# Tuning a minibinder against a Pseudoxanthomonas cytochrome c

The starting design was an 85-residue minibinder, modelled against a largely loop-built surface of a mono/diheme cytochrome c family protein from Pseudoxanthomonas. Structures and effects on binding are all computed estimates, and none was measured.

Target sequence (possibly a single domain): MGASGQAADAVPFTAQQSAQGARVYAQHCAACHGQQLEGFSGPVLAGPAFYGREMGVPLHATFQYMAREMPVGRPGSLRREDYAALMALILEKNGYPAGDVALDYDTALHADAPLYFHRP

Starting binder: QLKDYFKFPKSFIEALEKLVKVLKKNGLKDAKLFKQPLNLSVIVNGKHLNLSDEEIKELKEKFKKGDKKYIMKIVEKAKKIAKRQ

This is the structural model for those sequences.
């Protein structure tokens, strides 16, 4: 069996989107969620302290919450492209593979794949 | 719906509740469980002590066995996080 599982087929995003997400994240998110998404006054978003597959909630749940409620001081204030880019960053930092197809905002709203940290 | 995302294992919640009690006994009086639709964690001094599935499973095991060495390692991690600026 291949190692790809749910992550390989779950949600497309590009490395360029993740890079855009990193810029948006540094500007709007890092103060609460940590420079490496490790959590601080806000919860962890990626990395070894994030959940494994068994505790992964559906990606759309995280995306819908983020797009509606974040950033805390200005909920819902970012562009749709920026929310998609933030999700791409979260996916990349949790070990999902980047590809050639960009993450679409509406795709992220409905993605059923569990969001979890991929351990080597 | 929000309640649909509260699928965290009951045993994990119980292990973290026990950890909160231990943290309070060790001087982190503001320690509390953070249970939201999308995240299960412990907060100390307004900051998240984030534990992976594997760490919570280990914590549960160590509470069952009464093995305090691992639990105190987590307590020291929590104290460090509580002091973070």
């Amino acid at each position: 069996m291949g190692a790809s599982g749910q992550a390989a087929d779950a949600v497309p995003f590009t490395a360029q989107q993740s890079a855009q997400g990193a810029r948006v994240y540094a500007q709007h998110c890092a103060a609460c969620h940590g420079q490496q998404l490790e959590g601080f006054s806000g919860p962890v978003l990626a990395g070894p302290a994030f959940y494994g597959r068994e505790m992964g909630v559906p990606l759309h749940a995280t995306f819908q919450y983020m797009a509606r409620e974040m950033p805390v001081g200005r909920p819902g204030s970012l562009r749709r492209e920026d929310y998609a880019a933030l999700m791409a960053l979260i996916l990349e930092k949790n070990g999902y593979p980047a590809g050639d197809v960009a993450l679409d905002y509406d795709t992220a709203l409905h993605a059923d794949a569990p969001l979890y940290f991929h351990r080597p | 719906q929000l309640k649909d995302y509260f699928k965290f294992p009951k045993s994990f919640i119980e292990a973290l509740e026990k950890l909160v009690k231990v943290l309070k006994k060790n001087g982190l009086k503001d320690a509390k469980l953070f249970k939201q639709p999308l995240n299960l964690s412990v907060i100390v001094n307004g900051k998240h002590l984030n534990l992976s599935d594997e760490e919570i499973k280990e914590l549960k095991e160590k509470f069952k066995k009464g093995d305090k060495k691992y639990i105190m390692k987590i307590v020291e991690k929590a104290k460090k996080i509580a002091k973070r600026q």

The binder's strands lay along the target loop spanning E38 to V44, with binder H48 pairing its backbone with target F40. Binder Y5, F8, P9, F12 and L38 covered a mostly hydrophobic patch formed by target M55, P58, A61 and Y65. Each variant was compared with the working design, meaning the best one up to that point.

## The C-terminus and the central strands

The first substitution was R to E at position 84. The arginine had formed a salt bridge with target E38, hydrogen-bonded to the G39 backbone and rested on F40. Predicted binding was weaker. The glutamate kept no steady contact, presumably because it put a negative charge beside an acidic partner.

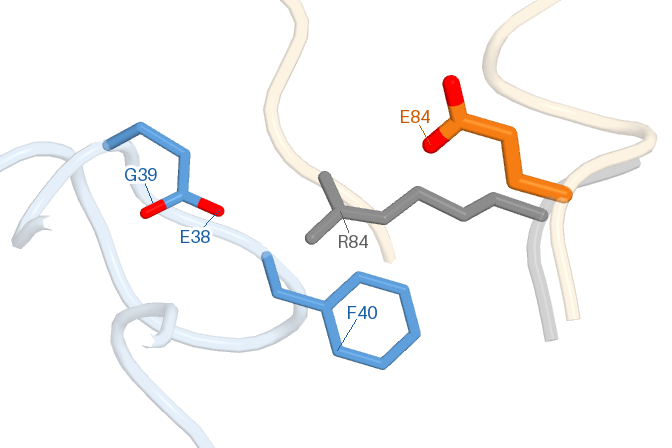
R to E at position 84 near target E38, G39 and F40, with the old side chain gray, the new one orange and target residues blue. Each close-up shows one of several predicted models, with close polar atoms joined by dashes; the text follows the consensus of the predictions, so the two can differ.

Next, P to W at position 37 was paired with N to Y at position 50. The proline had no lasting target contact, while the asparagine hydrogen-bonded to the backbone of target E38 and touched V44. The pair was predicted to be severely damaging. No reliable binding pose emerged, and either bulky ring could have been responsible.

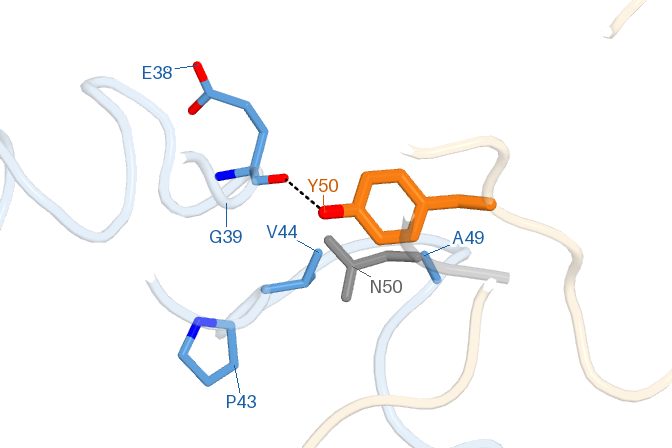
N to Y at position 50, with target E38, G39, P43, V44 and A49.

N to Y at position 50 was also combined with N to Y at position 39, where the asparagine lay against target P43. This variant came out far behind in the prediction and could not be placed with confidence. The shared Y50 was a suspect, perhaps through crowding, but it was never tested alone.

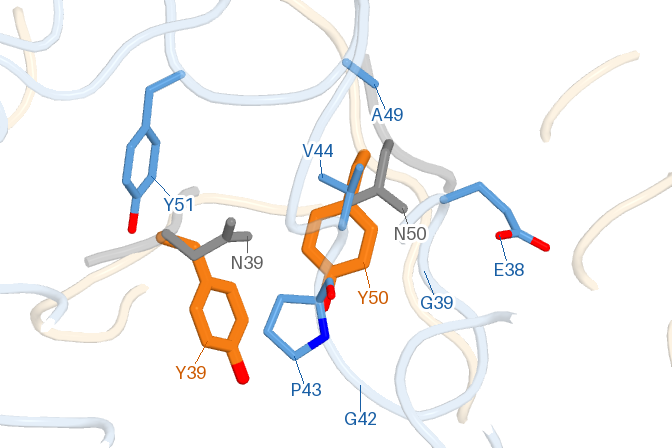
N to Y at positions 39 and 50, with target residues including E38, P43, V44 and Y51.

P to I at position 37 changed only the proline, which sat just off the interface. It was predicted to destabilize the complex greatly, leaving no dependable pose. Contacts did not explain this, though proline's restricted backbone may have shaped the loop leading into binder L38 and N39.

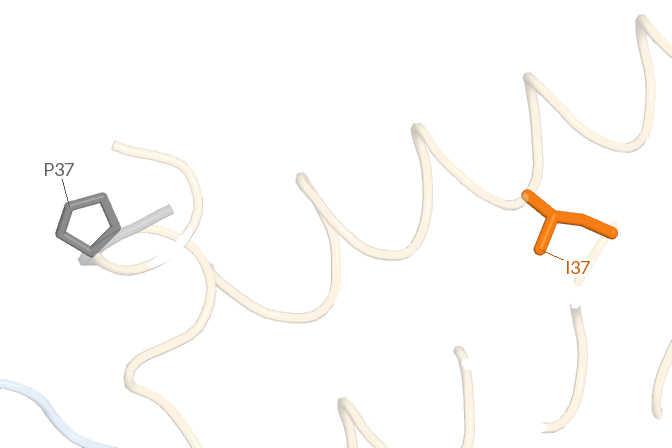
P to I at position 37, with the variant laid onto the earlier pose and no target residue near enough to draw.

H to S at position 48 removed a ring that lay over target G42 and P43, next to the backbone pairing with F40. The variant was predicted to bind worse. Serine kept the pairing but lost the packing, and the salt bridge from binder R84 to target E38 disappeared too. The ring apparently added support that the backbone alone could not supply.

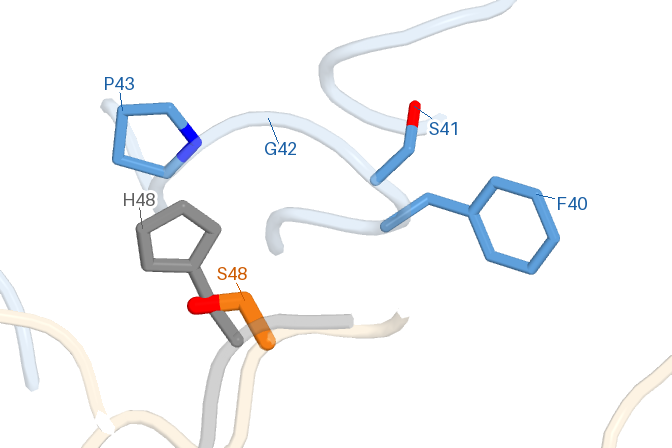
H to S at position 48, beside target F40, S41, G42 and P43.

## The hydrophobic patch and the neighboring loop

L to Y at position 38 enlarged a side chain resting on target A61 and Y65. It was predicted to be tolerated, with no clear gain, so leucine stayed. Tyrosine touched the same residues, suggesting room for a ring but little reward for one.

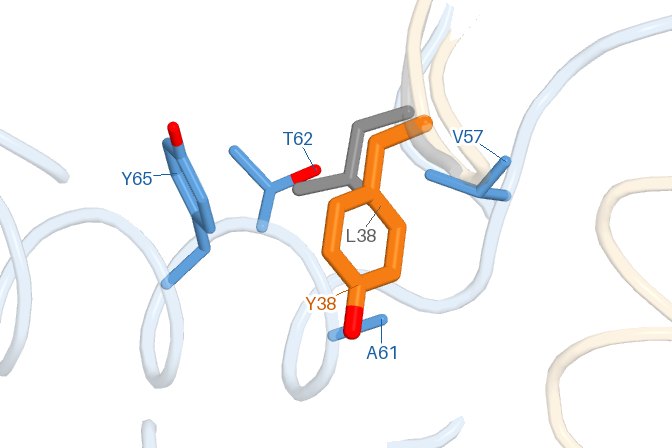
L to Y at position 38, among target V57, A61, T62 and Y65.

F to Y at position 8 added a hydroxyl to a ring that leaned on target M55. This was predicted to be advantageous, and the variant became the working design. The tyrosine only grazed M55, so the contacts offered no explanation for the gain.

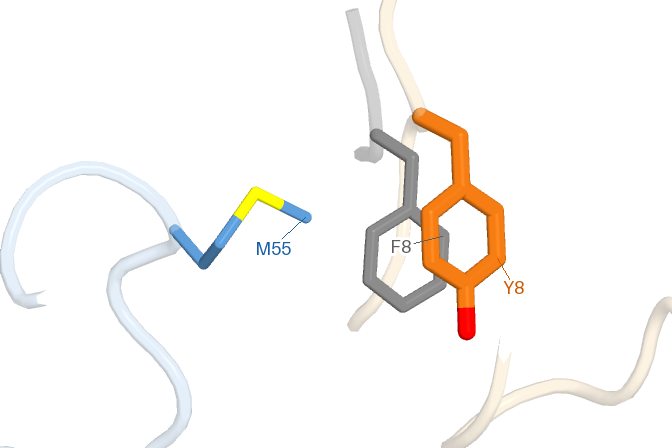
F to Y at position 8, next to target M55.

H to S at position 48 was then tried in this background, where the histidine paired with target F40 and covered S41, G42 and P43. Predicted binding was much weaker, and this time no trustworthy pose was found. Again the ring seemed to help seat the binder on this loop.

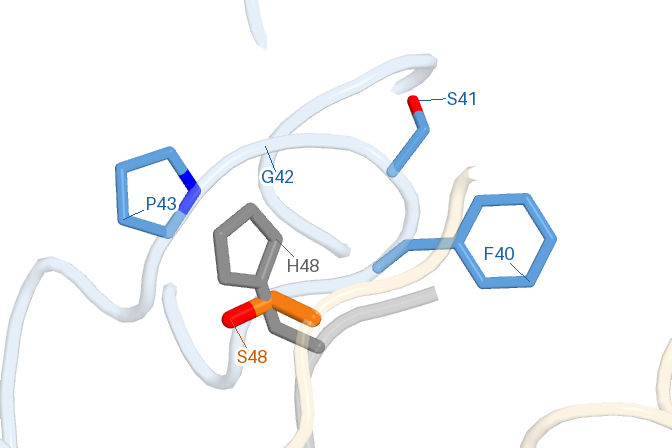
H to S at position 48 in the Y8 background, with target F40 through P43.

N to S at position 50 shortened the residue that touched target V44 and hydrogen-bonded to the E38 backbone. The variant came out ahead in the prediction and was carried forward. Serine kept the V44 contact without the hydrogen bond, so a compact fit may have mattered more here than that bond.

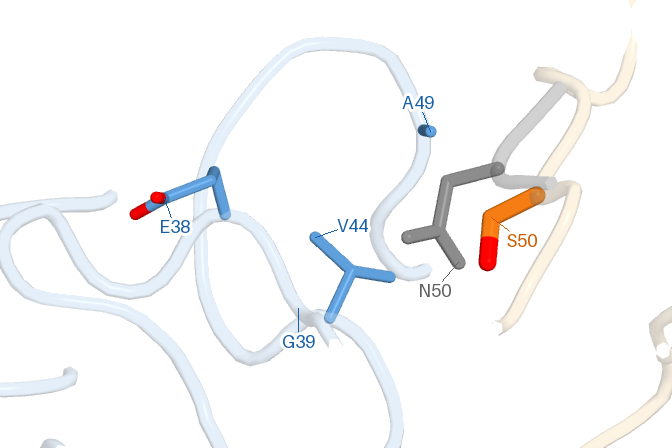
N to S at position 50, near target E38, G39, V44 and A49.

F to G at position 6 came together with N to W at position 39. The phenylalanine had been touching target V57, and the asparagine P43. The pair was predicted to stabilize the complex, and both entered the working design. Glycine made no steady contact, but tryptophan reached from target P43 to Y65 and hydrogen-bonded to the V44 backbone. Binder H48 gained a bond to the target S41 backbone and binder S52 met target P48, while binder Y5 and F12 left target H60 and M55, respectively. A broad indole with an NH donor plausibly suited this spot, although neither substitution was tested separately.

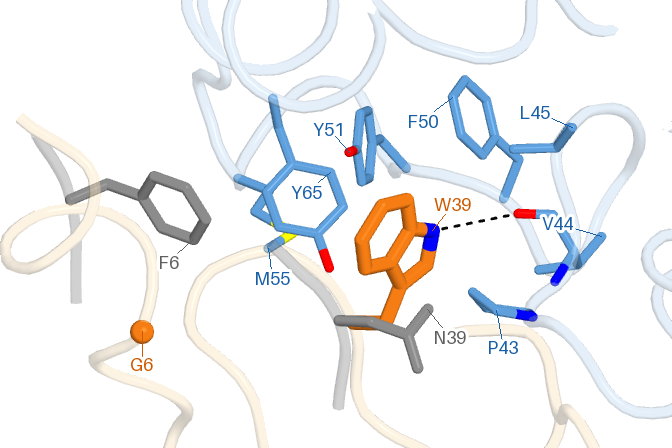
N to W at position 39 and F to G at position 6, with target residues including P43, V44, M55 and Y65.

## The strands and the start of the second helix

Y to F at position 8 was combined with W to P at position 39, altering the ring on target M55 and the indole contacting P43, V44 and Y65. The prediction was for far weaker binding. F8 still touched M55, but the proline met target F50 and Y51 instead, and binder L38 came away from target A61 and Y65. Proline lacks both the indole and a backbone NH, making it the likelier cause of this rearrangement.

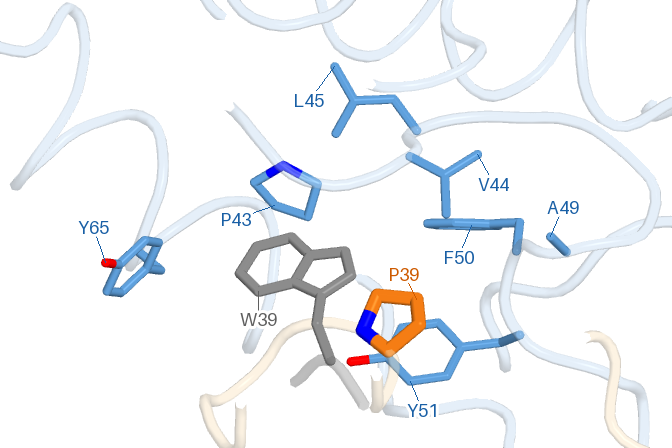
W to P at position 39, with target residues including P43, V44, F50, Y51 and Y65.

Another variant joined L to V at position 38 with H to I at position 48. The leucine touched target A61 and Y65 and made a backbone hydrogen bond to Y51, while the histidine contacted target F40 through P43. It fell well behind in the prediction. Valine kept the leucine's contacts and added target V57 and T62, but isoleucine lost S41, and binder W39 lost its bond to target V44. Extra hydrophobic contact seemingly could not offset the lost hydrogen bonds, though the blame could not be divided.

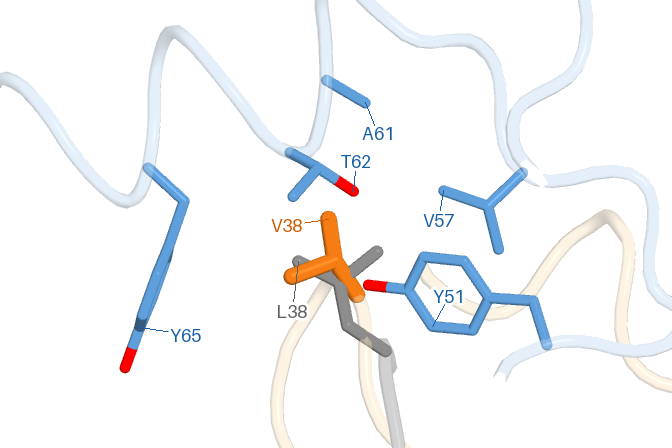
L to V at position 38, with target Y51, V57, A61, T62 and Y65.

D to H at position 53 replaced a helix residue that by then only brushed target G52. It was predicted to be damaging. Histidine packed against and hydrogen-bonded to target E54, yet the bond from binder W39 to target V44 vanished. The new peripheral contact may have shifted the binder off a more useful central one.

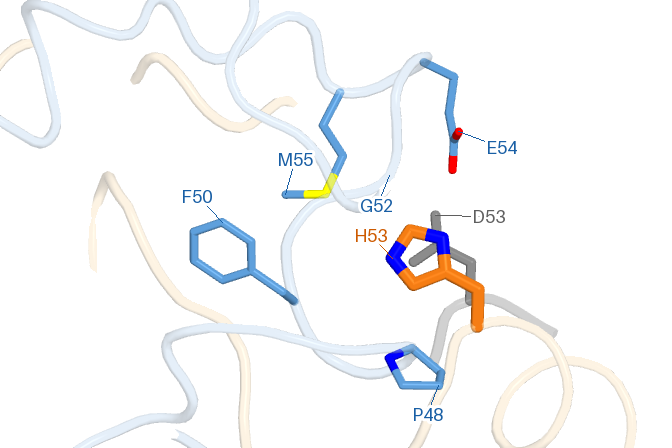
D to H at position 53, with target P48, F50, G52, E54 and M55.

Y to L at position 5 accompanied H to T at position 48. The tyrosine had spanned target V57, P58 and A61, and the histidine had lain along F40 through P43. The variant was predicted to bind much worse. Leucine reached only P58, while threonine hydrogen-bonded to the backbone of target F40, S41 and G42 without the ring's packing. Binder W39 again lost its bond to target V44. Reduced coverage at either position could have contributed.

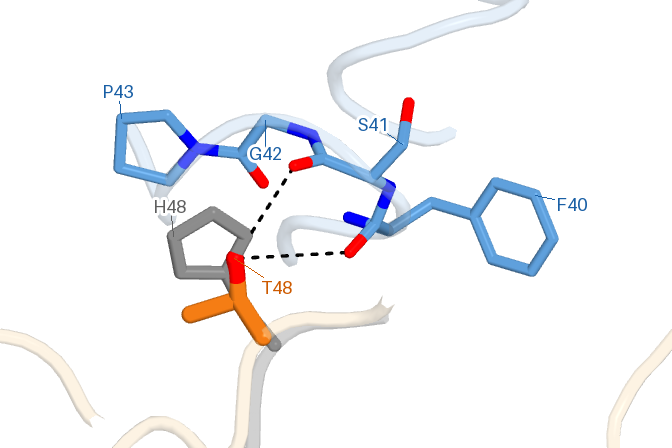
H to T at position 48, along target F40, S41, G42 and P43.

H to V at position 48 changed only the histidine, with its packing and hydrogen bonds along that same target loop. It was predicted to destabilize the complex substantially. Valine kept the F40 pairing but packed only on G42, and target V44 lost both its bond to binder W39 and its contact with binder S50. Histidine probably fitted because it is both flat and polar, a combination that serine, threonine, isoleucine and valine all lack.

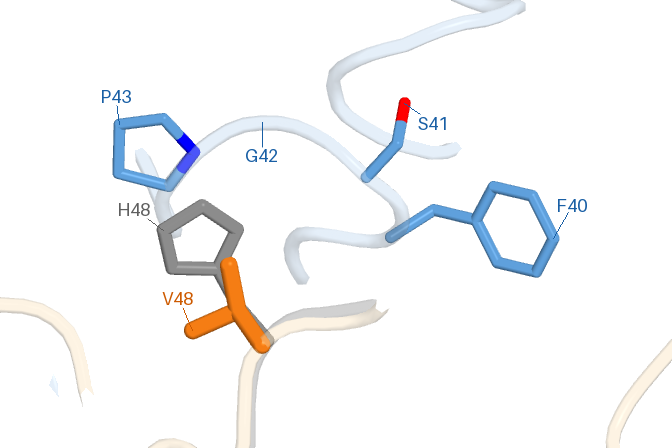
H to V at position 48, against target F40 through P43.

## The N-terminal loop and the rim

L to I at position 2 and S to A at position 52 altered a leucine that skimmed target A61 and R68 and a serine resting on P48. Predicted binding was essentially unchanged, and neither was kept. Isoleucine had no steady contact and alanine lightly touched target P48, A49 and R119, consistent with conservative changes at the rim.

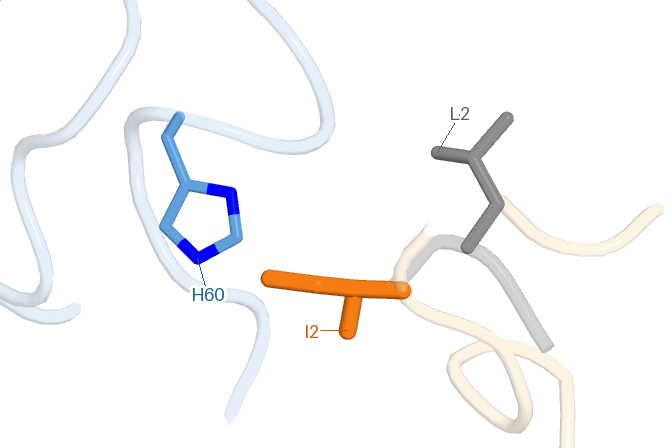
L to I at position 2 near target H60, with the old binder laid onto the new pose.

Y to F at position 8, on its own, took the hydroxyl off the ring lying on target M55. This was predicted to be tolerated, with no real difference, and tyrosine remained. Phenylalanine also packed on M55. Tyrosine's earlier advantage therefore seemed to depend on the background, and proline looked more clearly responsible for the loss in the F8/P39 variant.

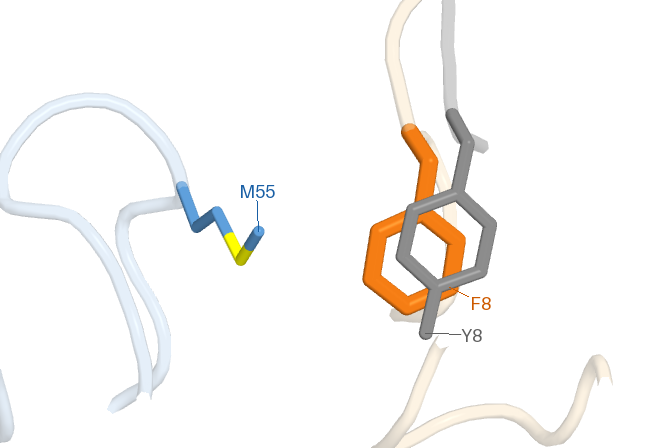
Y to F at position 8, beside target M55.

Y to L at position 5, the residue covering target V57, P58 and A61, was also paired with S to V at position 52, beside target P48. The combination was predicted to be very damaging. Leucine touched only V57, while valine contacted P48 and A49. Binder L38 lost its hold on target Y51 and Y65, and binder S50 left target V44. Both L5 variants covered less of the patch, which hinted that the ring mattered without proving it.

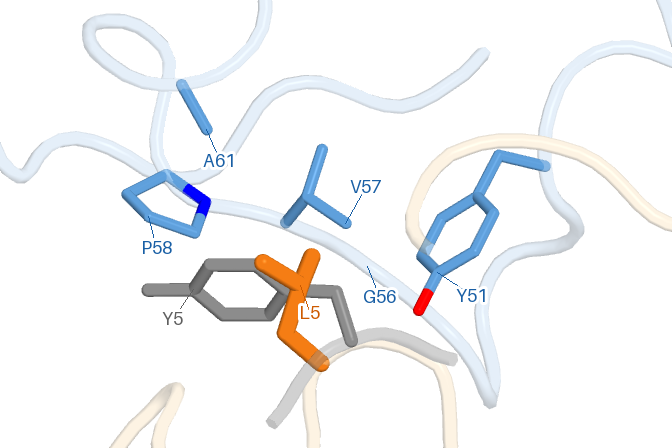
Y to L at position 5, with target Y51, G56, V57, P58 and A61.

## The whole interface

The best design overall carried F to G at position 6, F to Y at position 8, N to W at position 39 and N to S at position 50. It was predicted to bind far better than the start, with a confidently modelled interface that also included a salt bridge from binder E54 to target R119.

Final binder: QLKDYGKYPKSFIEALEKLVKVLKKNGLKDAKLFKQPLWLSVIVNGKHLSLSDEEIKELKEKFKKGDKKYIMKIVEKAKKIAKRQ

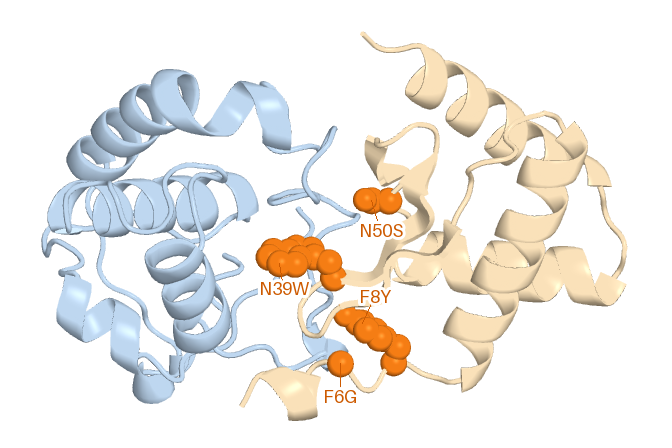
The final complex, with the target pale blue, the binder pale orange and the side chains that differ from the start as orange spheres.

The predictions favored a binder that gripped the target's E38 to V44 loop while covering the adjacent hydrophobic patch. On the loop, that meant histidine at binder position 48 over target F40 through P43, a small residue at 50 against target V44, and arginine at 84 facing target E38. Tryptophan at 39, linking target P43, V44 and Y65, was favored too, although it arrived together with glycine at 6.

On the patch, the predictions accepted either aromatic tried at binder position 8 against target M55, and leucine or tyrosine at 38 against target A61 and Y65. They leaned toward keeping tyrosine at 5 over target V57, P58 and A61.

They disfavored replacing binder P37, putting small or aliphatic residues at 48, an acid at 84 or histidine at 53, and probably proline at 39 or tyrosine at 50. New contacts were not enough when the central packing and hydrogen bonds gave way.